Student: A phenylalanine in one of the target's loops sits among several antibody side chains. The target is a dihydroneopterin aldolase/epimerase domain-containing protein from Desulfurobacterium, and the binder is an antibody Fv.

Target: MRKKTKVFLEGCKVHLKCGVYKEERKLGVEVELDLEVESRNFVDYEKLYRIVLELSQKEFVYLEDFSDELIDELCRQFDPDVINIKLAKRSLPFHNSIRSAGIKIVWEKAYGE

Starting design: VH: QVQLQQSGPELVRPGASVKMSCKASGYTFTDYNMHWVKQRPGQALEWIGMIDPFSGYTTLNQKFRGKATLNVDKSSNTAYMQLSSLTSEDSAVYYCARLRRRESYWGQGTTLTVSS VL: DIQMTQSPASLSASVGETVTITCRASENIENDLTWYQQKQGKSPQLLVYNAAGLAEGVPSRFSGSGSGTQFSLKINSLQPEDFGGYFCQHSADYPWTFGGGTKLEVK

Predicted structure:
Amino acid sequence: MRKKTKVFLEGCKVHLKCGVYKEERKLGVEVELDLEVESRNFVDYEKLYRIVLELSQKEFVYLEDFSDELIDELCRQFDPDVINIKLAKRSLPFHNSIRSAGIKIVWEKAYGE
Amino acid sequence: QVQLQQSGPELVRPGASVKMSCKASGYTFTDYNMHWVKQRPGQALEWIGMIDPFSGYTTLNQKFRGKATLNVDKSSNTAYMQLSSLTSEDSAVYYCARLRRRESYWGQGTTLTVSS
Amino acid sequence: DIQMTQSPASLSASVGETVTITCRASENIENDLTWYQQKQGKSPQLLVYNAAGLAEGVPSRFSGSGSGTQFSLKINSLQPEDFGGYFCQHSADYPWTFGGGTKLEVK
């Protein structure tokens, strides 16, 4: 069985300029990012972090928009087989009983056409 | 747009060293790994190794440890390979290449001739 | 190291014929197999990625197939510009290695 390597960022705190309204995007939201990349090409985790920081400077309406752009850039730089993303908020206005809420995205390269 | 321009042909004596260059243009140099490949006449290509221009991190084929040294100069978008203790077995065309699954860009090759 | 065994080493064919070149990997490489074309004195050019995907601008008469350890490149209805060198490469693990090449010559 071949060795497979996954490179990751865990617990990465990111301030995203995210929201439906312009004022929300100016205030932004702090999220916790877990990112994992599996690729046949060498993946430098400092590059992963740099990509996240550069994208975080842009404005987004939805968290999924940020994750979509992150996936696109990772595909461009690393040609990965699998990307796992978790974006979570820790403070929720509706429930104090929830530790965090957010999205998880699994992206896998499509084969066979 | 993406171009890899390699240095010109080299004629050297056994035992010497040589340093060849690969100048990248048309893309962000530090975003992609640079690979080096050897091709002797009538023989298979051999992967020498790669360098990540962002950090300088290198991975070499074990066959070329002690023979090849990879470096970059970020300010000039140029990758370098040095070959040491040259013998006739080192006579070949050497390519730099940016290799991805769906695309590849190769330099034009640098011919090295090691002759006594 | 994963070895790539390519055959045939040379092949003569006429324009209009169909030819097949094969590569075998010494270990399972899933679909991490690339085919290149190399004309005399030129740099390699990508033909097929992921065993079966055609690179941008490659004519549909080229097709790749296989997975695991057995792979093929098929060229239907050969054209004059198809004569030259062909080789496979795996990228499943370091070091990356190449097949020995196939020289496709006009009969």

How should I read this interface?

Tutor: That residue is Phe42, and much of the site around it is charged. Binder residues are labelled heavy-chain or light-chain, and all others are the target's. Numbering is sequential along each chain. The structures and binding outcomes are all computed, so take them as predictions rather than measurements.

Student: Heavy-chain Asp52 packs against Phe42 and salt-bridges Lys47, while heavy-chain Phe54 lies against Glu46, Lys47 and Arg50 on a helix. Characterise the outcome of heavy-chain D52M+F54R.

Tutor: Greatly impaired binding is predicted, with no reliable pose. Removing an acid and adding arginine beside Lys47 and Arg50 may turn attraction into repulsion.

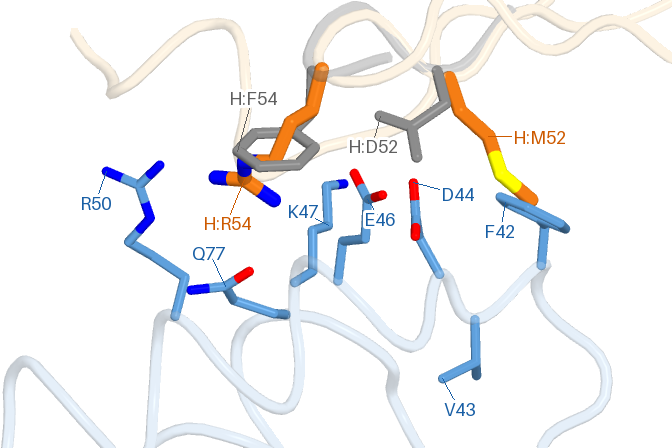
Heavy-chain D52M+F54R overlaid on the earlier pose near target Phe42, Lys47 and Arg50, with old side chains gray, new ones orange and target residues blue. Here and below, any dashes link polar atoms that lie close in one sampled model; the description keeps to bonds found in a majority of the models.

Student: Heavy-chain Ser55 hydrogen-bonds to Asp44, and light-chain Ile29 grazes Arg2. Might heavy-chain S55H + light-chain I29W make a weaker binder?

Tutor: Yes, a far weaker one in the prediction. Its placement is uncertain, but histidine may not fit serine's hydrogen bond, and tryptophan may crowd its own loop.

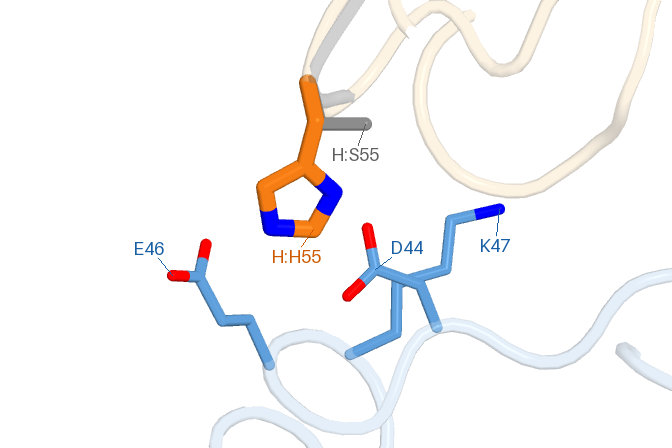
Heavy-chain S55H overlaid on the earlier pose near target Asp44, Glu46 and Lys47.

Student: Heavy-chain Phe54 covers the helix, and light-chain Asn31 rests against Tyr111. Does the heavy-chain F54Y + light-chain N31D mutant bind less well than the start?

Tutor: Yes, it is predicted to bind much less well. The added hydroxyl or charge could be costly to bury, but without a dependable pose, the cause stays open.

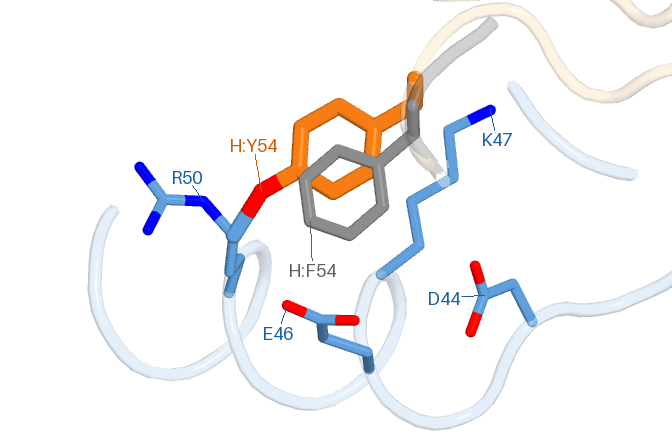
Heavy-chain F54Y beside target Glu46, Lys47 and Arg50.

Student: Heavy-chain Asp31 salt-bridges Arg76, heavy-chain Arg101 pairs with Asp79 and Asp81, and light-chain Ser91 brushes Arg40. What would you anticipate from heavy-chain D31L+R101E + light-chain S91Y?

Tutor: A steep decline in predicted binding, with no settled pose. The heavy-chain substitutions remove complementary charges, and the new glutamate probably repels the target's aspartates.

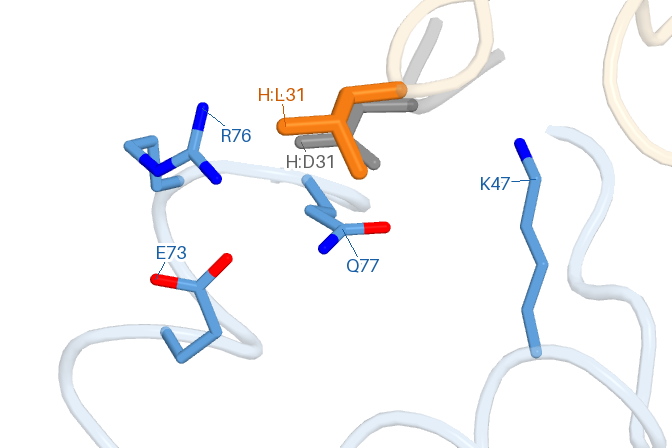
Heavy-chain D31L overlaid on the earlier pose near target Glu73, Arg76 and Gln77.

Student: Heavy-chain Thr30 hydrogen-bonds through its backbone to Lys47, and light-chain Asp32 salt-bridges Arg40. How would you characterise heavy-chain T30S + light-chain D32Y?

Tutor: Severely impaired binding in the model, and no trustworthy pose. Serine can make the same backbone bond, so replacing the acid with a bulky ring seems the likelier cause.

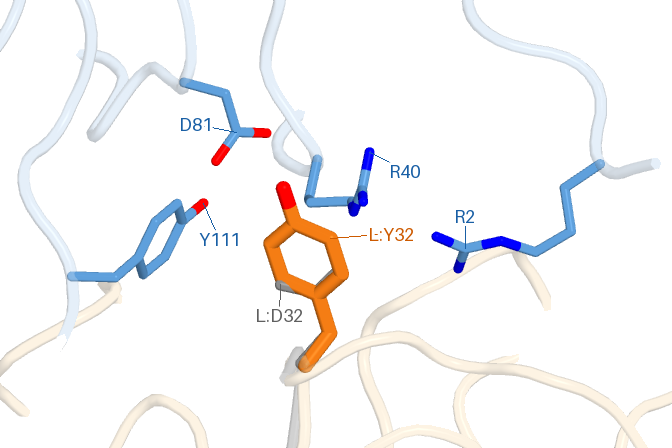
Light-chain D32Y overlaid on the earlier pose near target Arg2, Arg40 and Asp81.

Student: Heavy-chain Asn33 hydrogen-bonds to the backbone of Phe42, and heavy-chain Tyr57 packs against that residue. I wonder whether heavy-chain N33Q+Y57H weakens binding.

Tutor: It strengthens predicted binding, in fact, and becomes the best design so far. Glutamine keeps the hydrogen bond and histidine keeps the packing. A longer amide and smaller ring may fit better, though these contacts don't explain the gain.

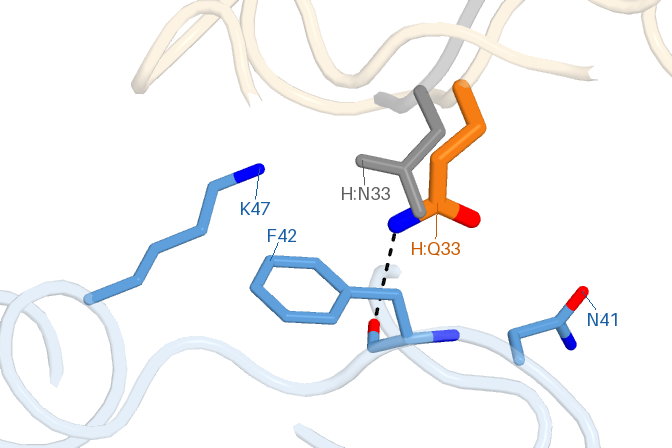
Heavy-chain N33Q beside target Asn41, Phe42 and Lys47.

Student: In that design, heavy-chain Tyr32 hydrogen-bonds to Arg76, while heavy-chain Asp52 touches Phe42 near Asp44 but no longer pairs with Lys47. Does heavy-chain Y32Q+D52E bind less well?

Tutor: No, it is predicted to bind better, and both substitutions carry forward. Glutamine bonds to the backbone of Arg76. Glutamate still touches Phe42 and salt-bridges Lys47, probably helped by its extra length. Nearby, heavy-chain Arg100 takes over the Asp79 salt bridge from heavy-chain Arg101, so the gain may have several sources.

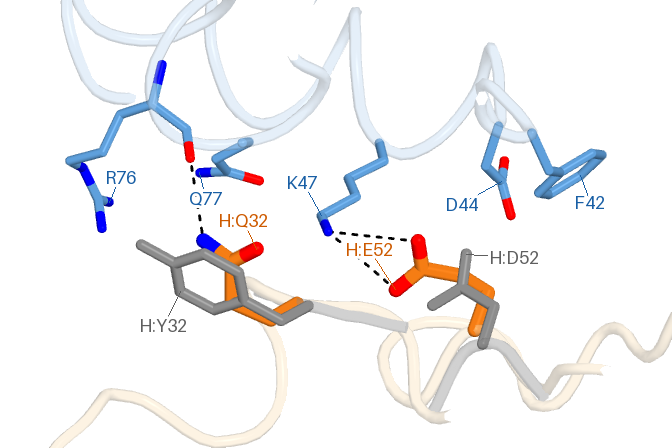
Heavy-chain Y32Q+D52E with target Phe42, Lys47 and Arg76.

Student: Heavy-chain Arg100 also bonds to the backbones of Cys75 and Arg76, and light-chain Ala92 leans on Arg2. What would you expect from heavy-chain R100N + light-chain A92G?

Tutor: A large drop in computed binding, with the pose unresolved. Asparagine lacks arginine's reach and charge, while glycine gives up a methyl group and may loosen its loop.

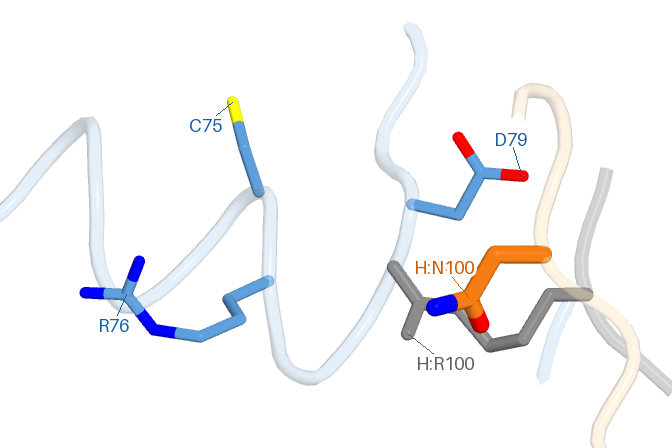
Heavy-chain R100N beside target Cys75, Arg76 and Asp79.

Student: Heavy-chain Met50 and His57 both pack against Phe42, and light-chain Trp96 skims Asn41. Characterise heavy-chain M50L+H57W + light-chain W96E.

Tutor: Much poorer predicted binding, without a convincing pose. Branched leucine and bulky tryptophan may distort the pocket around Phe42, and glutamate may disturb packing between the antibody's chains.

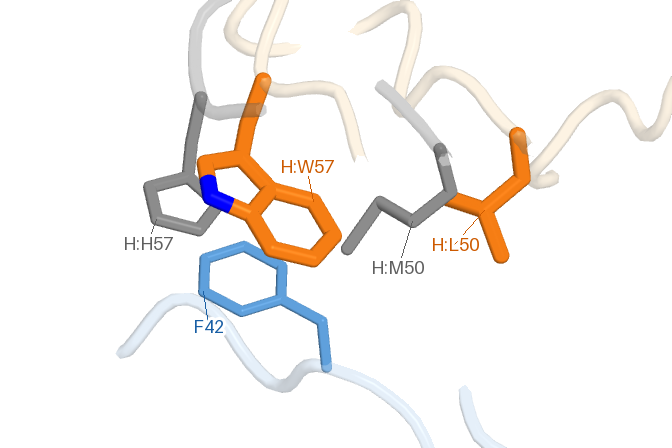
Heavy-chain M50L+H57W around target Phe42.

Student: Heavy-chain Asp31 pairs with Arg76, heavy-chain Arg100 pairs with Asp79, and light-chain Asp93 only just reaches Lys3. Could you tell me if heavy-chain D31S+R100Y + light-chain D93S is weaker?

Tutor: Yes, far weaker as modelled. No clear pose emerges, but neutral replacements cannot keep those salt bridges, which plausibly contributes.

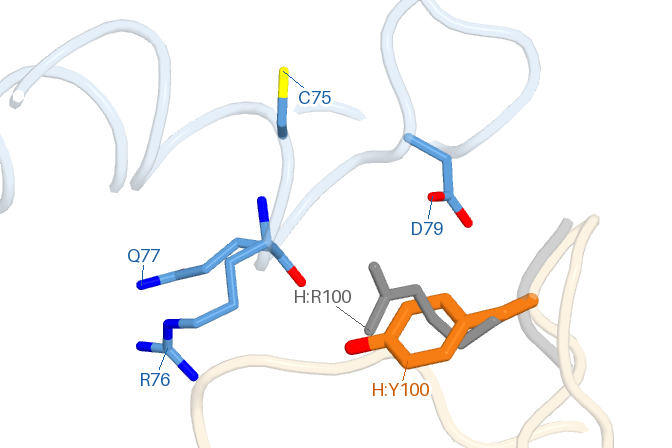
Heavy-chain R100Y overlaid on the earlier pose near target Cys75, Arg76 and Asp79.

Student: Heavy-chain Arg100 holds Asp79 and nearby backbone. Light-chain Asn31 now grazes Lys109, Gly112 and Glu113, and light-chain Tyr49, in the framework, meets Glu113. Does heavy-chain R100Q + light-chain N31D+Y49F bind less well than the best design so far?

Tutor: No, predicted binding improves, and all three are kept. Glutamine makes only glancing contact, and phenylalanine stays against Glu113. The aspartate salt-bridges Lys109, packs against Tyr111 and bonds to the backbone of Gly112. That hold on the target's tail may outweigh the lost arginine contacts. It also suggests that heavy-chain F54Y is the trouble in the earlier mutant with light-chain N31D, though the backgrounds differ.

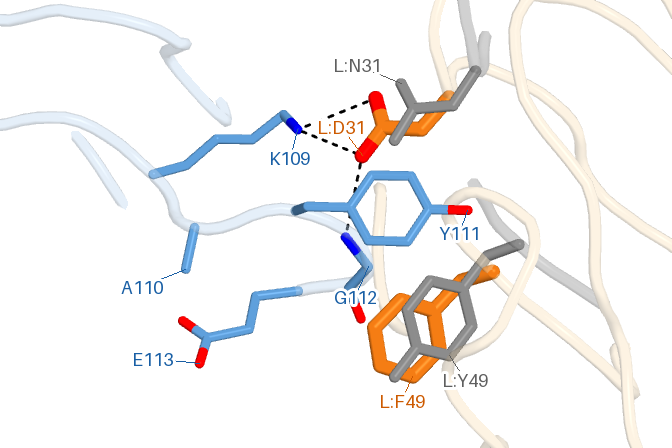
Light-chain N31D+Y49F beside target Lys109, Tyr111, Gly112 and Glu113.

Student: Heavy-chain Phe54 now spans Asp44, Glu46, Lys47 and Arg50, while light-chain Asn28 brushes Arg2. What do you anticipate for heavy-chain F54H + light-chain N28Q?

Tutor: A sharp predicted decline, with no dependable pose. The smaller, more polar histidine may cover the carbon stretches of those charged side chains less well.

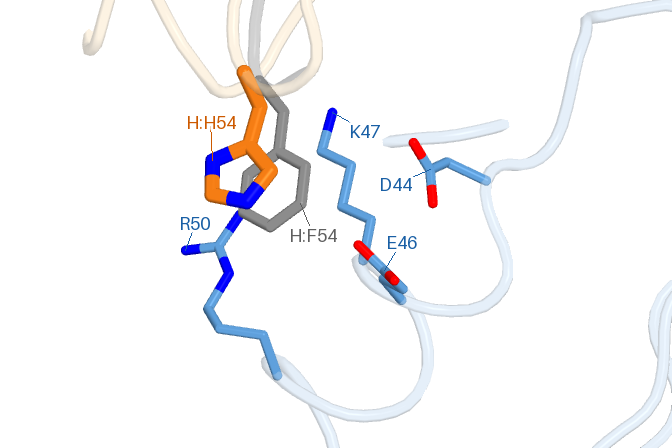
Heavy-chain F54H overlaid on the earlier pose near target Asp44, Glu46, Lys47 and Arg50.

Student: Heavy-chain Ser55 bonds to Asp44. Heavy-chain Arg101 salt-bridges Asp81 and bonds to the backbones of Asp79 and Pro80. Characterise heavy-chain S55D+R101K.

Tutor: Strongly impaired binding is predicted. The aspartate sits near Asp44 and Glu46, probably repelling them. Lysine touches Asp79 but loses the hydrogen bonds and salt bridge, suggesting that charge alone cannot replace arginine's branched tip. The light chain also loses its salt bridges to Lys4 and Lys109.

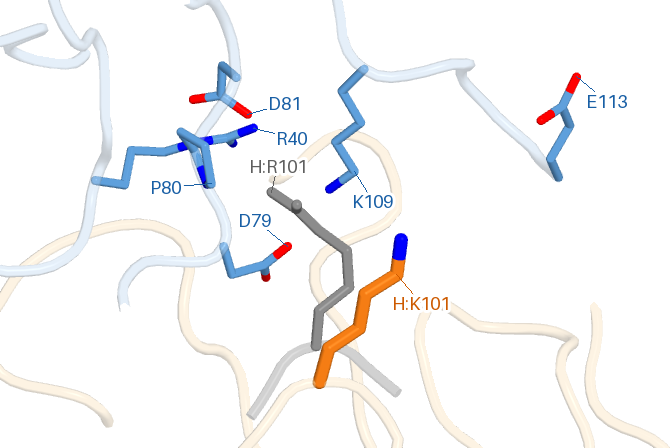
Heavy-chain R101K beside target Asp79, Pro80, Asp81 and Lys109.

Student: Heavy-chain Phe54 covers the helix, heavy-chain Arg101 grips Asp79 and Asp81, and light-chain Asp32 now pairs with Arg2. Might heavy-chain F54P+R101S + light-chain D32Y be weaker?

Tutor: Yes, much weaker by prediction, and the pose shifts. Proline touches Phe42 instead of the helix, serine bonds to Asn41 and Asp79, and tyrosine lies against Arg40. These contacts apparently cannot make up for the lost helix packing and salt bridges.

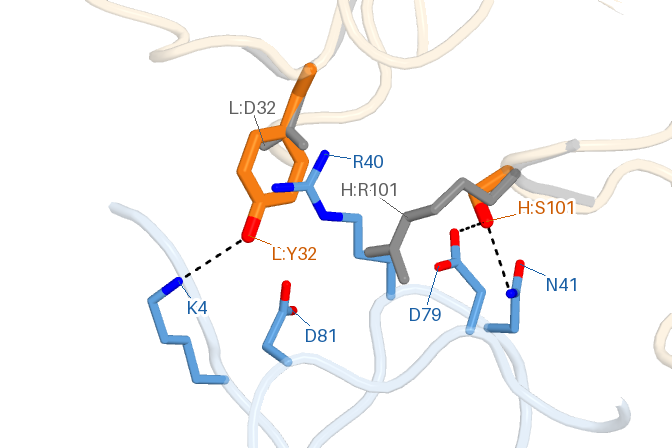
Heavy-chain R101S + light-chain D32Y near target Arg40, Asn41 and Asp79, with the old binder overlaid on the new pose.

Student: Heavy-chain His57 packs against Phe42, and heavy-chain Gln100 scarcely meets Arg76 and Asp79. Does heavy-chain H57Y+Q100R, which restores two starting residues, bind less well?

Tutor: Yes, less well in the model, so neither is kept. Tyrosine still meets Phe42, and arginine regains its backbone bonds and the Asp79 salt bridge. The contacts don't explain the decline.

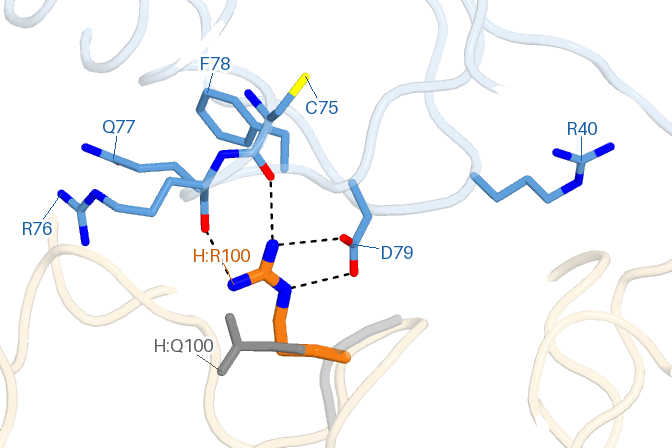
Heavy-chain Q100R beside target Cys75, Arg76, Gln77 and Asp79.

Student: Which design is best overall?

Tutor: The one with heavy-chain Y32Q+N33Q+D52E+Y57H+R100Q and light-chain N31D+Y49F. It is predicted to bind far better than the start, with a confidently modelled interface.

Final design: VH: QVQLQQSGPELVRPGASVKMSCKASGYTFTDQQMHWVKQRPGQALEWIGMIEPFSGHTTLNQKFRGKATLNVDKSSNTAYMQLSSLTSEDSAVYYCARLQRRESYWGQGTTLTVSS VL: DIQMTQSPASLSASVGETVTITCRASENIEDDLTWYQQKQGKSPQLLVFNAAGLAEGVPSRFSGSGSGTQFSLKINSLQPEDFGGYFCQHSADYPWTFGGGTKLEVK

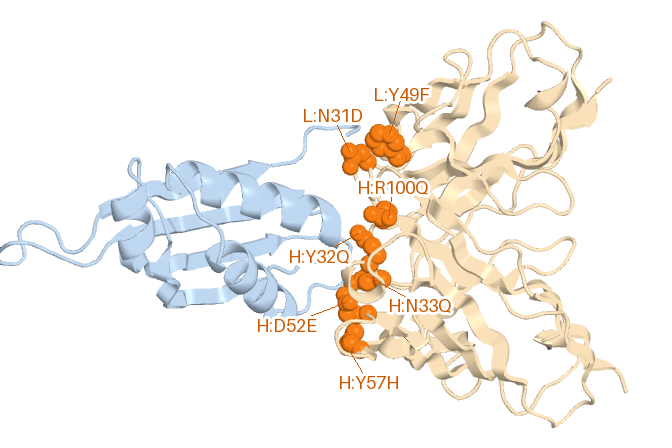
The final complex, with the target pale blue, the binder pale orange and side chains that differ from the start as orange spheres.

Student: What does this target want from a binder?

Tutor: No substitution appears alone, so individual preferences are inferences. Around Phe42, the predictions favor heavy-chain Met50 and His57 for packing and heavy-chain Gln33 for a bond to the target's backbone. Beside these, they favor a long acid at heavy-chain 52 for Lys47, phenylalanine at heavy-chain 54 against the helix, and a small hydroxyl at heavy-chain 55 for Asp44.

Elsewhere they favor matched charges: heavy-chain Asp31 for Arg76, heavy-chain Arg101 for Asp81 and the neighbouring backbone, and light-chain acids at 30 to 32 for Arg2, Lys4 and Lys109. Heavy-chain 100 can do without its salt bridge.

They disfavor mutants that replace heavy-chain Phe54 or Arg101, even with similar residues, put an acid at heavy-chain 55, crowd Phe42, or trade light-chain Asp32 for tyrosine.